# Shaping a minibinder against a DUF4426 domain-containing protein

The target, a DUF4426 domain-containing protein: MSRLAIFLLTACLGANALAADAIDANRKKDFGDITVHYNTFTSSFLQPETAQKVGVVRSKEKGLINVTVIKGVTPVAAQVTGTIKDLGGKSEILTFKQINEKGGINYLAPYAVTQREYKTFTINVETGGKAHSFQFNQELFPAE

The starting binder, 63 residues long: MDEVVEILLEIALDAWKEMGGKPLYFDQFVYIDSEGNRRLVNFHFNPDDDDEPKVEVKIKKLD

The two are predicted to dock like this:
């Protein structure tokens, strides 16, 4: 038996596991024919032109959550609401703005990030007369 | 470009294509570099007419 073949299989599995974890941990939730994608980022990383286009004030102390609702491969409109909660139970309402551009539909909401901290997001999505809800935890970083 | 960052970029691009390649896309990841340091990487996809986004990458070391 070749020890080289065993080594190569182990290496491949390790790389695939890392990639799969990155995708599954923080990126989407499936609800039958609907997939909800979500991403967080720091508002000051937006280019000024993009921030103006989407109506966001850039700040080192504001994060943004982007939610996209997909049916198959087609963006669809939805009602998106949510909250963000710190470890002490203090919560803030997420106010989503719908941005339509070239067939894309984004739901953007700002939230405060004044220090490095862990937050729990609760996201509600209603489309096609059906309501879905999910939570995720995210480590947040203020700019600079 | 770090090899881990290239893998994360492919993951982000695949996710954007699952969205139909239409939305504005912004994403952040935390990864461990080859020296064991935590780093923050940001991907900004700006869709254009060629069905291929303009991609910007910004990396910050986390202390």
């Amino acid at each position: 038996m070749s020890r080289l073949a065993i080594f190569l299989l182990t290496a491949c599995l390790g790389a695939n596991a890392l990639a799969a974890d990155a995708i599954d941990a923080n990126r989407k939730k499936d609800f039958g024919d609907i997939t909800v994608h979500y991403n967080t980022f720091t508002s000051s990383f937006l280019q000024p032109e993009t921030a103006q286009k989407v109506g966001v004030v850039r700040s080192k102390e504001k994060g943004l959550i982007n939610v996209t609702v997909i049916k198959g491969v087609t963006p669809v409109a939805a009602q998106v609401t949510g909250t963000i909660k710190d470890l002490g139970g203090k919560s803030e309402i997420l106010t989503f703005k719908q941005i339509n551009e070239k067939g894309g539909i984004n739901y953007l909401a700002p939230y405060a990030v004044t220090q490095r901290e862990y937050k729990t997001f609760t996201i509600n999505v209603e489309t096609g007369g059906k309501a879905h809800s999910f939570q995720f935890n995210q480590e947040l970083f203020p700019a600079e | 470009m770090d090899e881990v960052v290239e893998i994360l970029l492919e993951i982000a691009l695949d996710a954007w294509k699952e969205m139909g390649g239409k939305p504005l896309y912004f994403d952040q990841f935390v990864y461990i570099d080859s020296e064991g340091n935590r780093r923050l990487v940001n991907f900004h996809f700006n869709p254009d007419d060629d069905d291929e986004p303009k991609v910007e990458v910004k990396i910050k070391k986390l202390d």

The binder meets the target with a helix, loops and three strands. From the helix, M19 rests against target H37, T68 and I70. The first strand runs past target R27, N39 and F41, while the second reaches target F45 and E139.

All structures and outcomes here are model predictions, not experimental results. Each mutant is built on the best design so far, called the working design, and compared with it. Residues belong to the binder unless marked as the target's.

## The helix and its neighbors

Predicted effect on affinity, I11K/H44N: beneficial. On the helix, I11 only grazes target R27, whereas lysine forms a salt bridge with target D21. On the second strand, position 44 leaves target F45 for a light touch on target Q47. The binder also shifts, bringing I7 against target A17. Either mutation could be responsible, and both enter the working design.

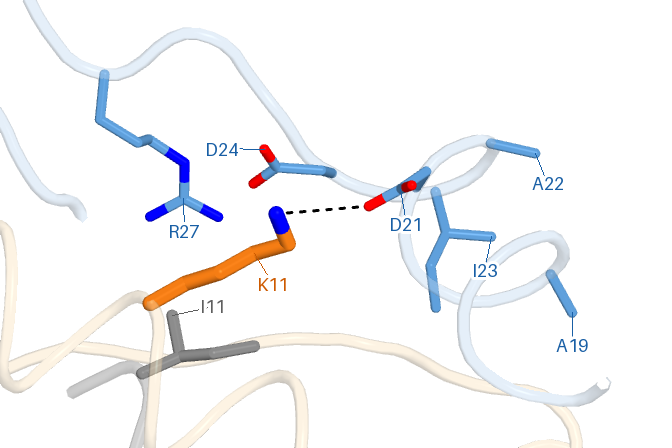
I11K near target D21 and R27, with the old side chain gray, the new one orange and target residues blue. Dashes in these pictures mark polar contacts in a single prediction; the text goes by what most predictions agree on, which may be fewer bonds.

Once E6D is made, the predicted interaction is preserved. This helix position merely brushes target L9, so a shorter acid probably has little to lose. The working design keeps E6.

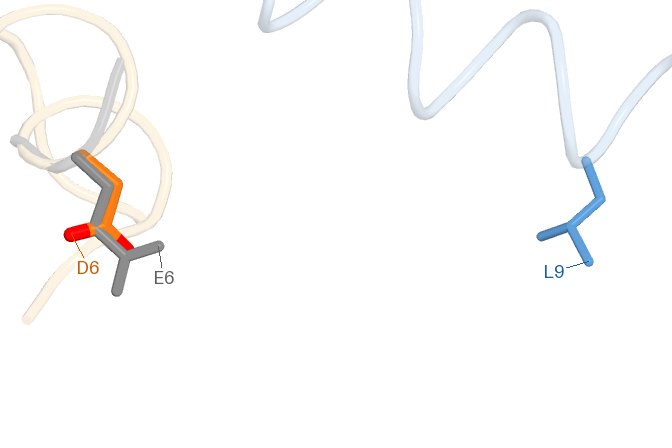
E6D beside target L9.

With I7E applied, binding is expected to be maintained. Isoleucine lies against target N16, A17 and A20; glutamate keeps only the last, and K11 loses its salt bridge. Those contacts appear dispensable, but without a gain, I7 stays.

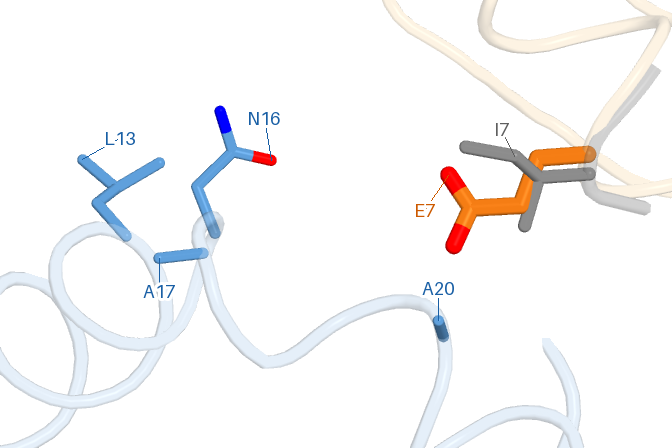
I7E with target N16, A17 and A20.

Think of E10Y/M19W as a large downgrade to predicted binding. E10 has no stable partner, while M19 fits against target H37, T68 and I70. The mutant cannot be placed reliably, but a rigid, bulky tryptophan may crowd a site that suits flexible methionine. Neither mutation is kept.

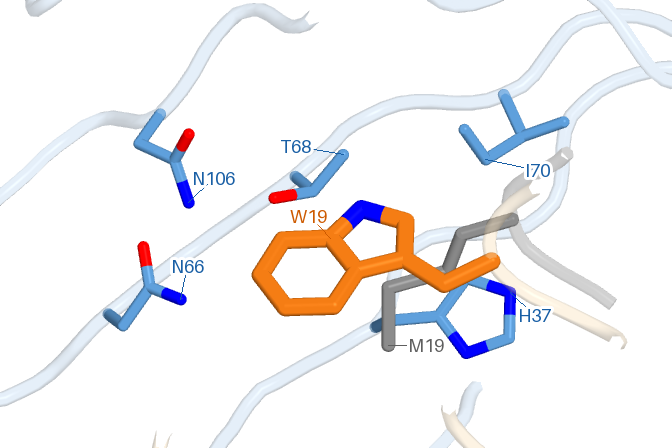
M19W among target H37, T68 and I70.

Predicted effect on affinity, E3L/K22H: detrimental. Leucine's side chain cannot replace the hydrogen bond from E3 to target N16, and histidine may fit poorly where the loop's K22 meets target P75 and G103. No dependable pose supports either explanation, and the pair is dropped.

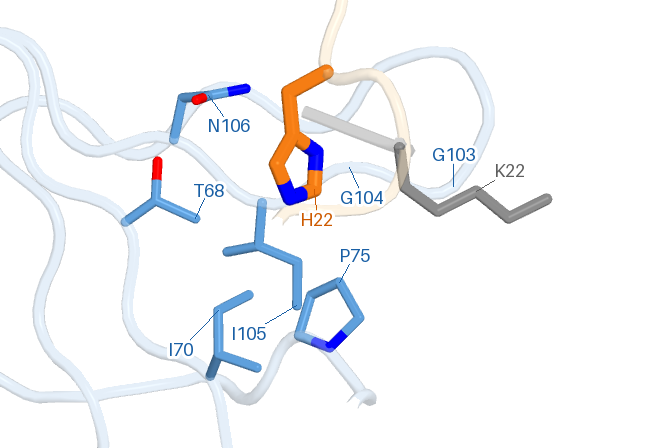
K22H near target P75, G103 and N106.

Once K11L/D51G is made, the modelled interaction is undermined. Leucine cannot pair with target D21, although the I7E mutant loses that bridge without penalty. D51 has no lasting target contact, but glycine could loosen its loop. The pose is uncertain, and the working design stands.

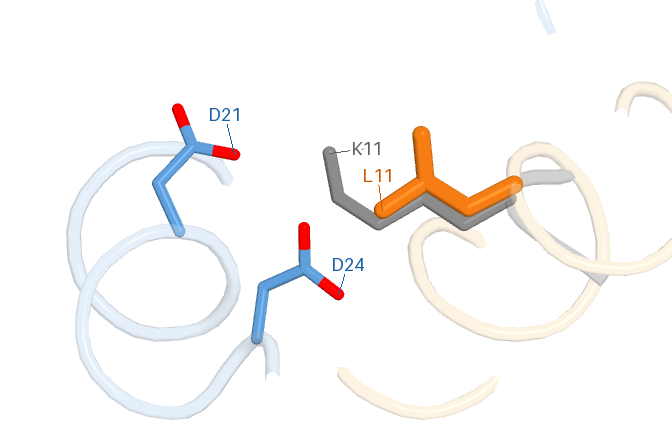
K11L laid onto the earlier design's pose, beside target D21 and D24.

With K11R/D27Q applied, predicted binding is reduced. Arginine keeps the helix's positive charge in a different shape, while glutamine removes the first-strand charge that pairs with target R27 and may disturb a hydrogen bond to target N39. The mutant has no trustworthy pose, and neither mutation goes forward.

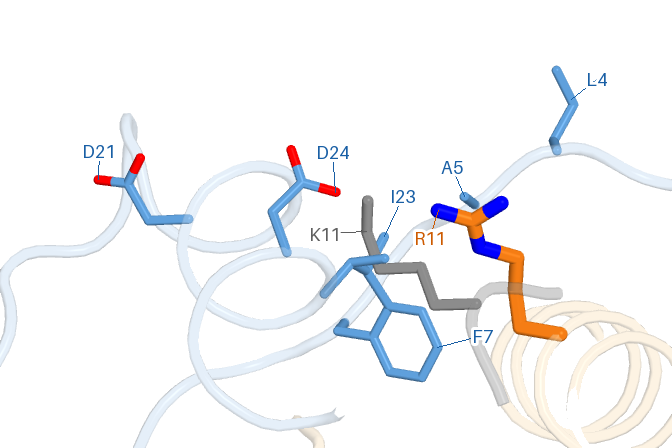
K11R with target D21, I23 and D24.

## The strands and adjoining loops

Think of L40F/D49N/K60I as neutral for predicted binding. Position 40 keeps target F141 but loses target F45, loop residue 49 gives up its salt bridge to target K102, and position 60 leaves target F45 and E144. The contacts do not explain why these losses are tolerated. The working design is unchanged.

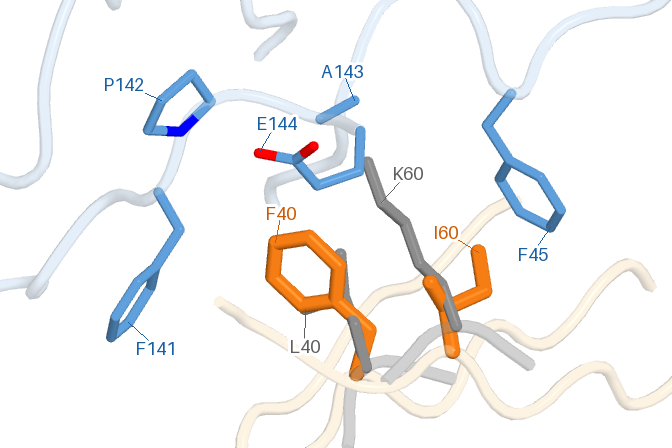
L40F and K60I near target F45, F141 and E144.

Predicted effect on affinity, Y25Q: detrimental. Y25 only skims target N39, and the mutant's placement is unclear, so contacts offer little explanation. The ring may help support the binder's own first strand, and it stays.

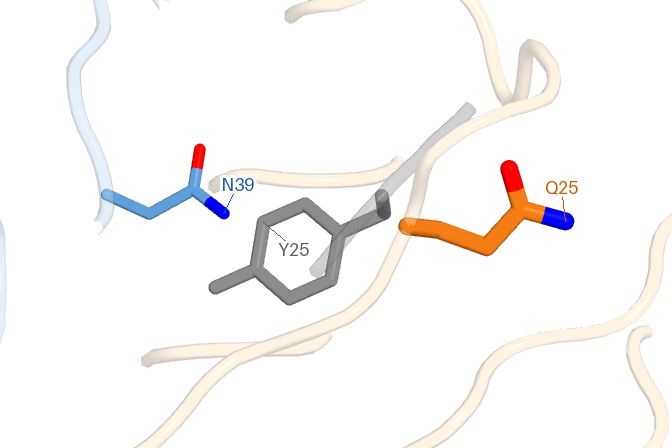
Y25Q beside target N39.

Once P23T/Q28N/N46R is made, the interaction is predicted to weaken. P23 lies against target T68, P75 and G104, Q28 hydrogen-bonds to target T42, and N46 hardly reaches target T50. Losing proline's rigidity or glutamine's reach could matter, but three mutations and an unreliable pose leave the cause open. None is retained.

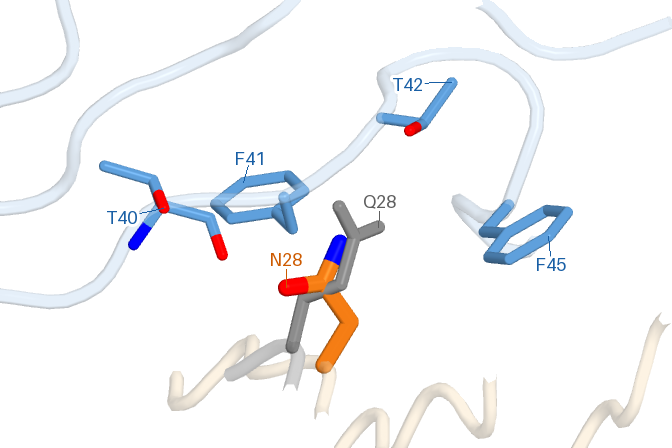
Q28N with target F41 and T42.

With D27N/E52K applied, computed binding is maintained. Asparagine replaces the salt bridge to target R27 with a hydrogen bond and still rests on target N39, while loop position 52 has no steady partner either way. A charge at 27 thus seems optional in this setting. The working design stays as it is.

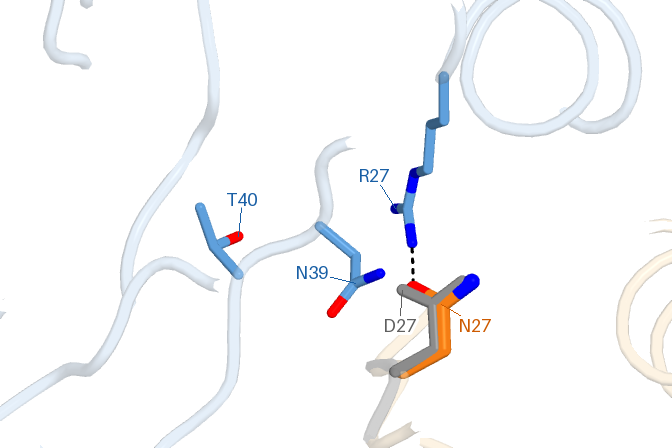
D27N with target R27 and N39.

Think of M19N/L24N as a major downgrade to expected binding. M19 covers target H37, T68 and I70, while L24 touches target E101 and makes a backbone hydrogen bond to target N106. Small polar side chains probably sacrifice nonpolar packing, though no credible pose shows this. Both mutations are discarded.

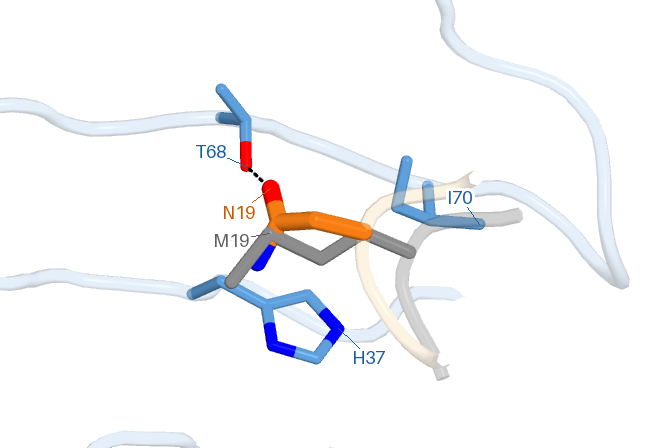
M19N facing target H37, T68 and I70.

Predicted effect on affinity, K22N/F26I/V30A: strongly beneficial. Loop position 22 trades packing against target P75 and G103 for hydrogen bonds to target T68 and N106, partners well suited to a short amide. Isoleucine at 26, a good strand former, covers less of the target than phenylalanine but keeps target F41 and adds a backbone hydrogen bond to target N39. A30 still touches target F141.

Along the helix, V4 gains target A20 and E18 gains target H37, while K11 loses its salt bridge. A closer fit of loop and strand is a plausible reason for the gain, though no single mutation can be credited. All three join the working design.

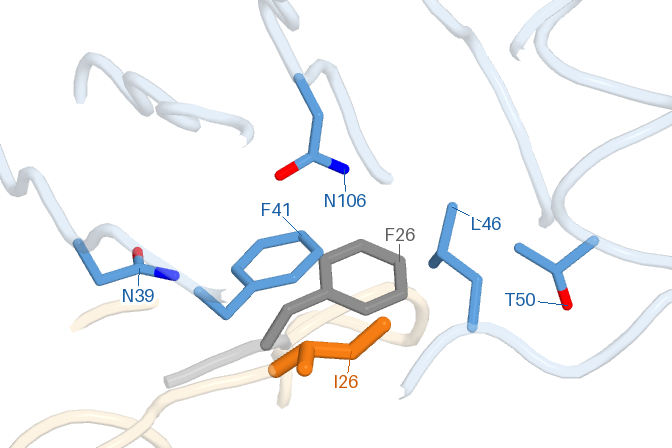
F26I among target N39, F41, L46 and T50.

Once I26P/D50N is made, the predicted interaction is severely undermined. The contacts do not show why: proline keeps target F41 and the backbone bond to target N39, and position 50 has no stable partner before or after. Proline may strain the strand, and V4 and I7 both lose target A20. The pair is rejected.

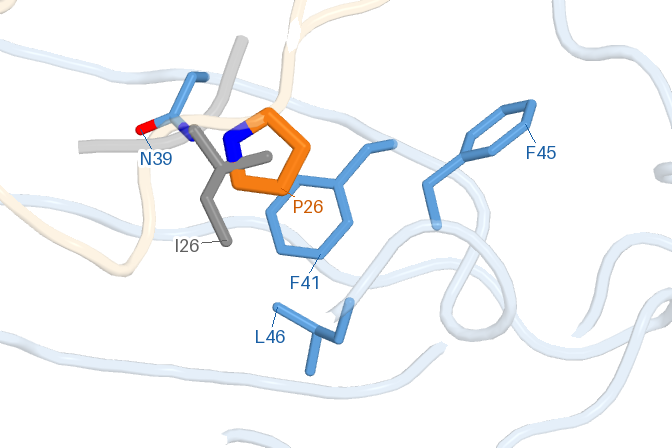
I26P with target N39, F41 and L46.

With K60R applied, modelled binding is enhanced. On the third strand, lysine simply leans on target F45. Arginine instead hydrogen-bonds to the backbone of target P142 and forms a salt bridge with target E144. Its broad guanidinium group can serve several acceptors at once, which probably suits the target's acidic C-terminal end. This mutation acts alone, earns the credit and is carried forward.

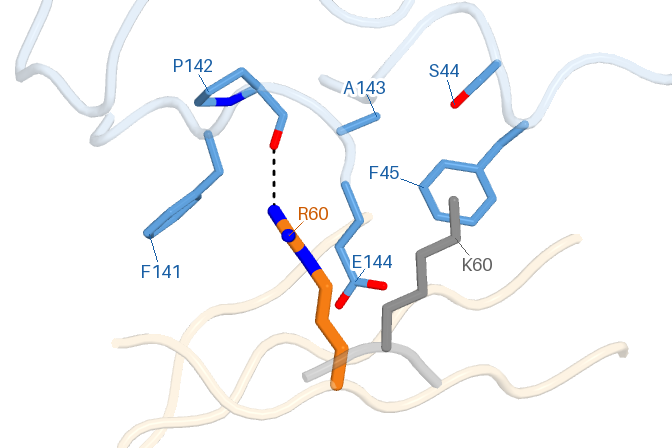
K60R near target F45, P142 and E144.

Think of D27N/F29V as a steep downgrade to predicted binding. Position 27 loses its salt bridge to target R27 and its hydrogen bond to target N39. F29 lies against target A25 and R27, whereas valine scarcely reaches the arginine. Since D27N is tolerated in an earlier mutant, suspicion falls on the lost ring, or on loosening both holds on target R27 together. D27 and F29 stay.

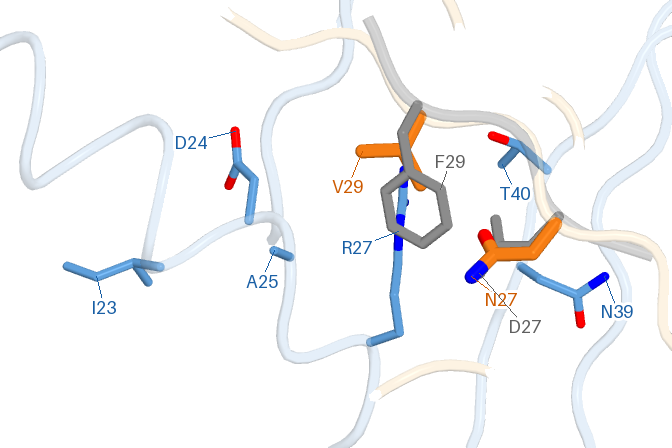
D27N and F29V with target A25, R27 and N39.

## Across the helix and sheet

Predicted effect on affinity, E18R/L24K/L40H: strongly detrimental. Reversing the charge at 18 removes the salt bridge to target K28, and arginine turns to target H37, T68 and N106. Position 24 moves from target I99 and N106 to target F45, while H40 keeps target F141. The whole binder sits differently, so these new contacts probably reflect a poorer alternative fit. The mutant is set aside.

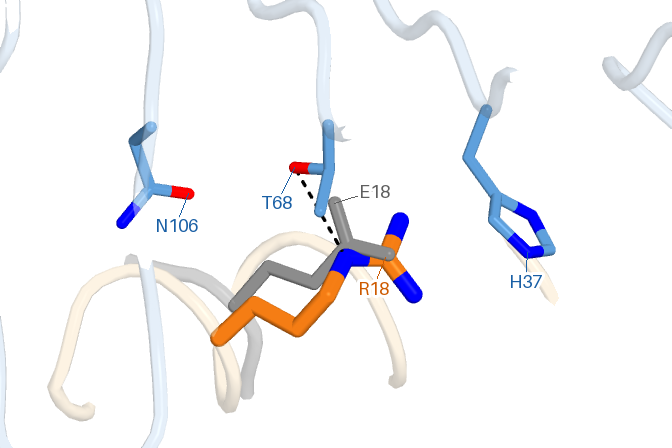
E18R near target H37, T68 and N106, with the old binder laid onto the new pose.

Once K11E/E56R is made, the interaction is expected to weaken greatly. K11 now rests on target A25, and the third strand's E56 just brushes target Q47. Glutamate at 11 might be repelled by target D21 and D24, but with no reliable pose this is conjecture. Neither charge reversal is kept.

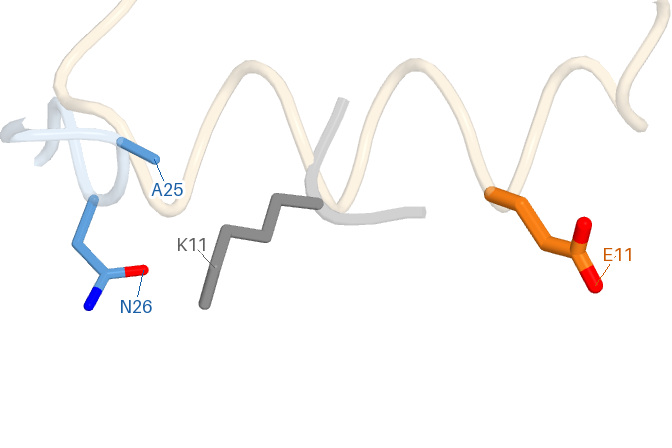
K11E laid onto the earlier design's pose, beside target A25 and N26.

With Q28E/N42T applied, predicted binding is enhanced. E28 keeps the backbone hydrogen bond to target R27 and the packing against target F41, but loses glutamine's hydrogen bonds to target T42. Binder position 42 still meets target F45, and L24 gains target L108. The contacts do not clearly explain the gain, although threonine favors strands and offers the aromatic ring a methyl group. Both mutations are adopted.

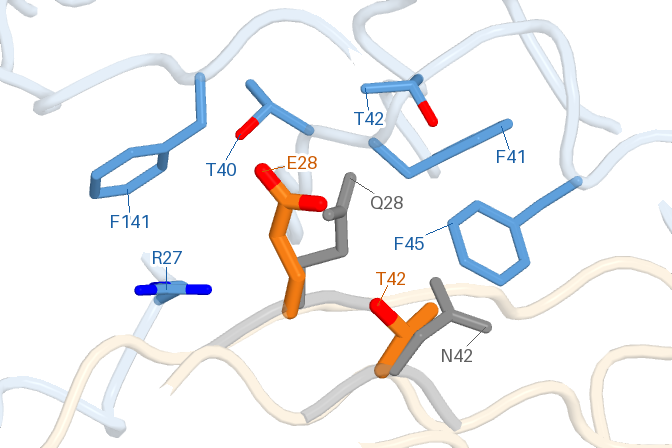
Q28E and N42T with target R27, F41, T42 and F45.

## The whole interface

The best design overall carries I11K/K22N/F26I/Q28E/V30A/N42T/H44N/K60R. It is predicted to bind far better than the starting design, and its interface is modelled with confidence.

Its sequence: MDEVVEILLEKALDAWKEMGGNPLYIDEFAYIDSEGNRRLVTFNFNPDDDDEPKVEVKIRKLD

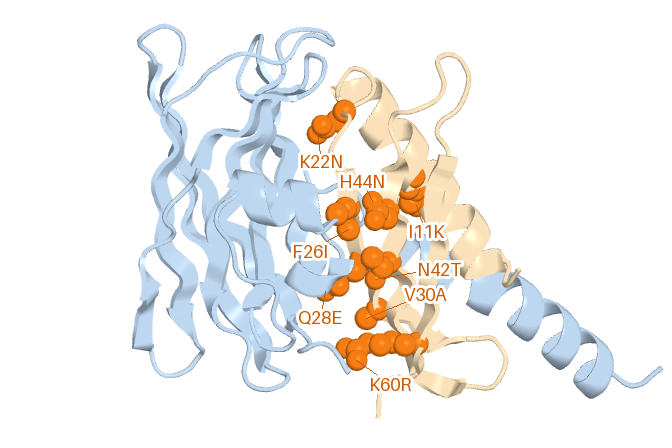
The final complex, with the target pale blue, the binder pale orange and side chains that differ from the start as orange spheres.

On the helix and following loop, the predictions favor flexible, nonpolar M19 against target H37, T68 and I70, an acid at 18 for target K28, a short amide at 22 for target N106, and leucine at 24 against target L108. Lysine is the favored choice at 11, although its salt bridge does not persist.

Along the first strand, they favor tyrosine at 25, a branched hydrophobic residue at 26 against target F41, and acidic D27 with aromatic F29 around target R27. Backbone hydrogen bonds from I26 and E28 tie this strand to target N39 and R27. Farther across the sheet, binder T42 meets target F45, nonpolar A30, L40 and L62 surround target F141, and arginine at 60 engages the target's tail, the only gain traced to one mutation.

The predictions disfavor glutamine at 25. They also caution against bulky or small polar replacements at 19, polar residues at 24, proline at 26, trimming the ring at 29, and charge reversals at 11 or 18, though each of these warnings rests on mutants with more than one change.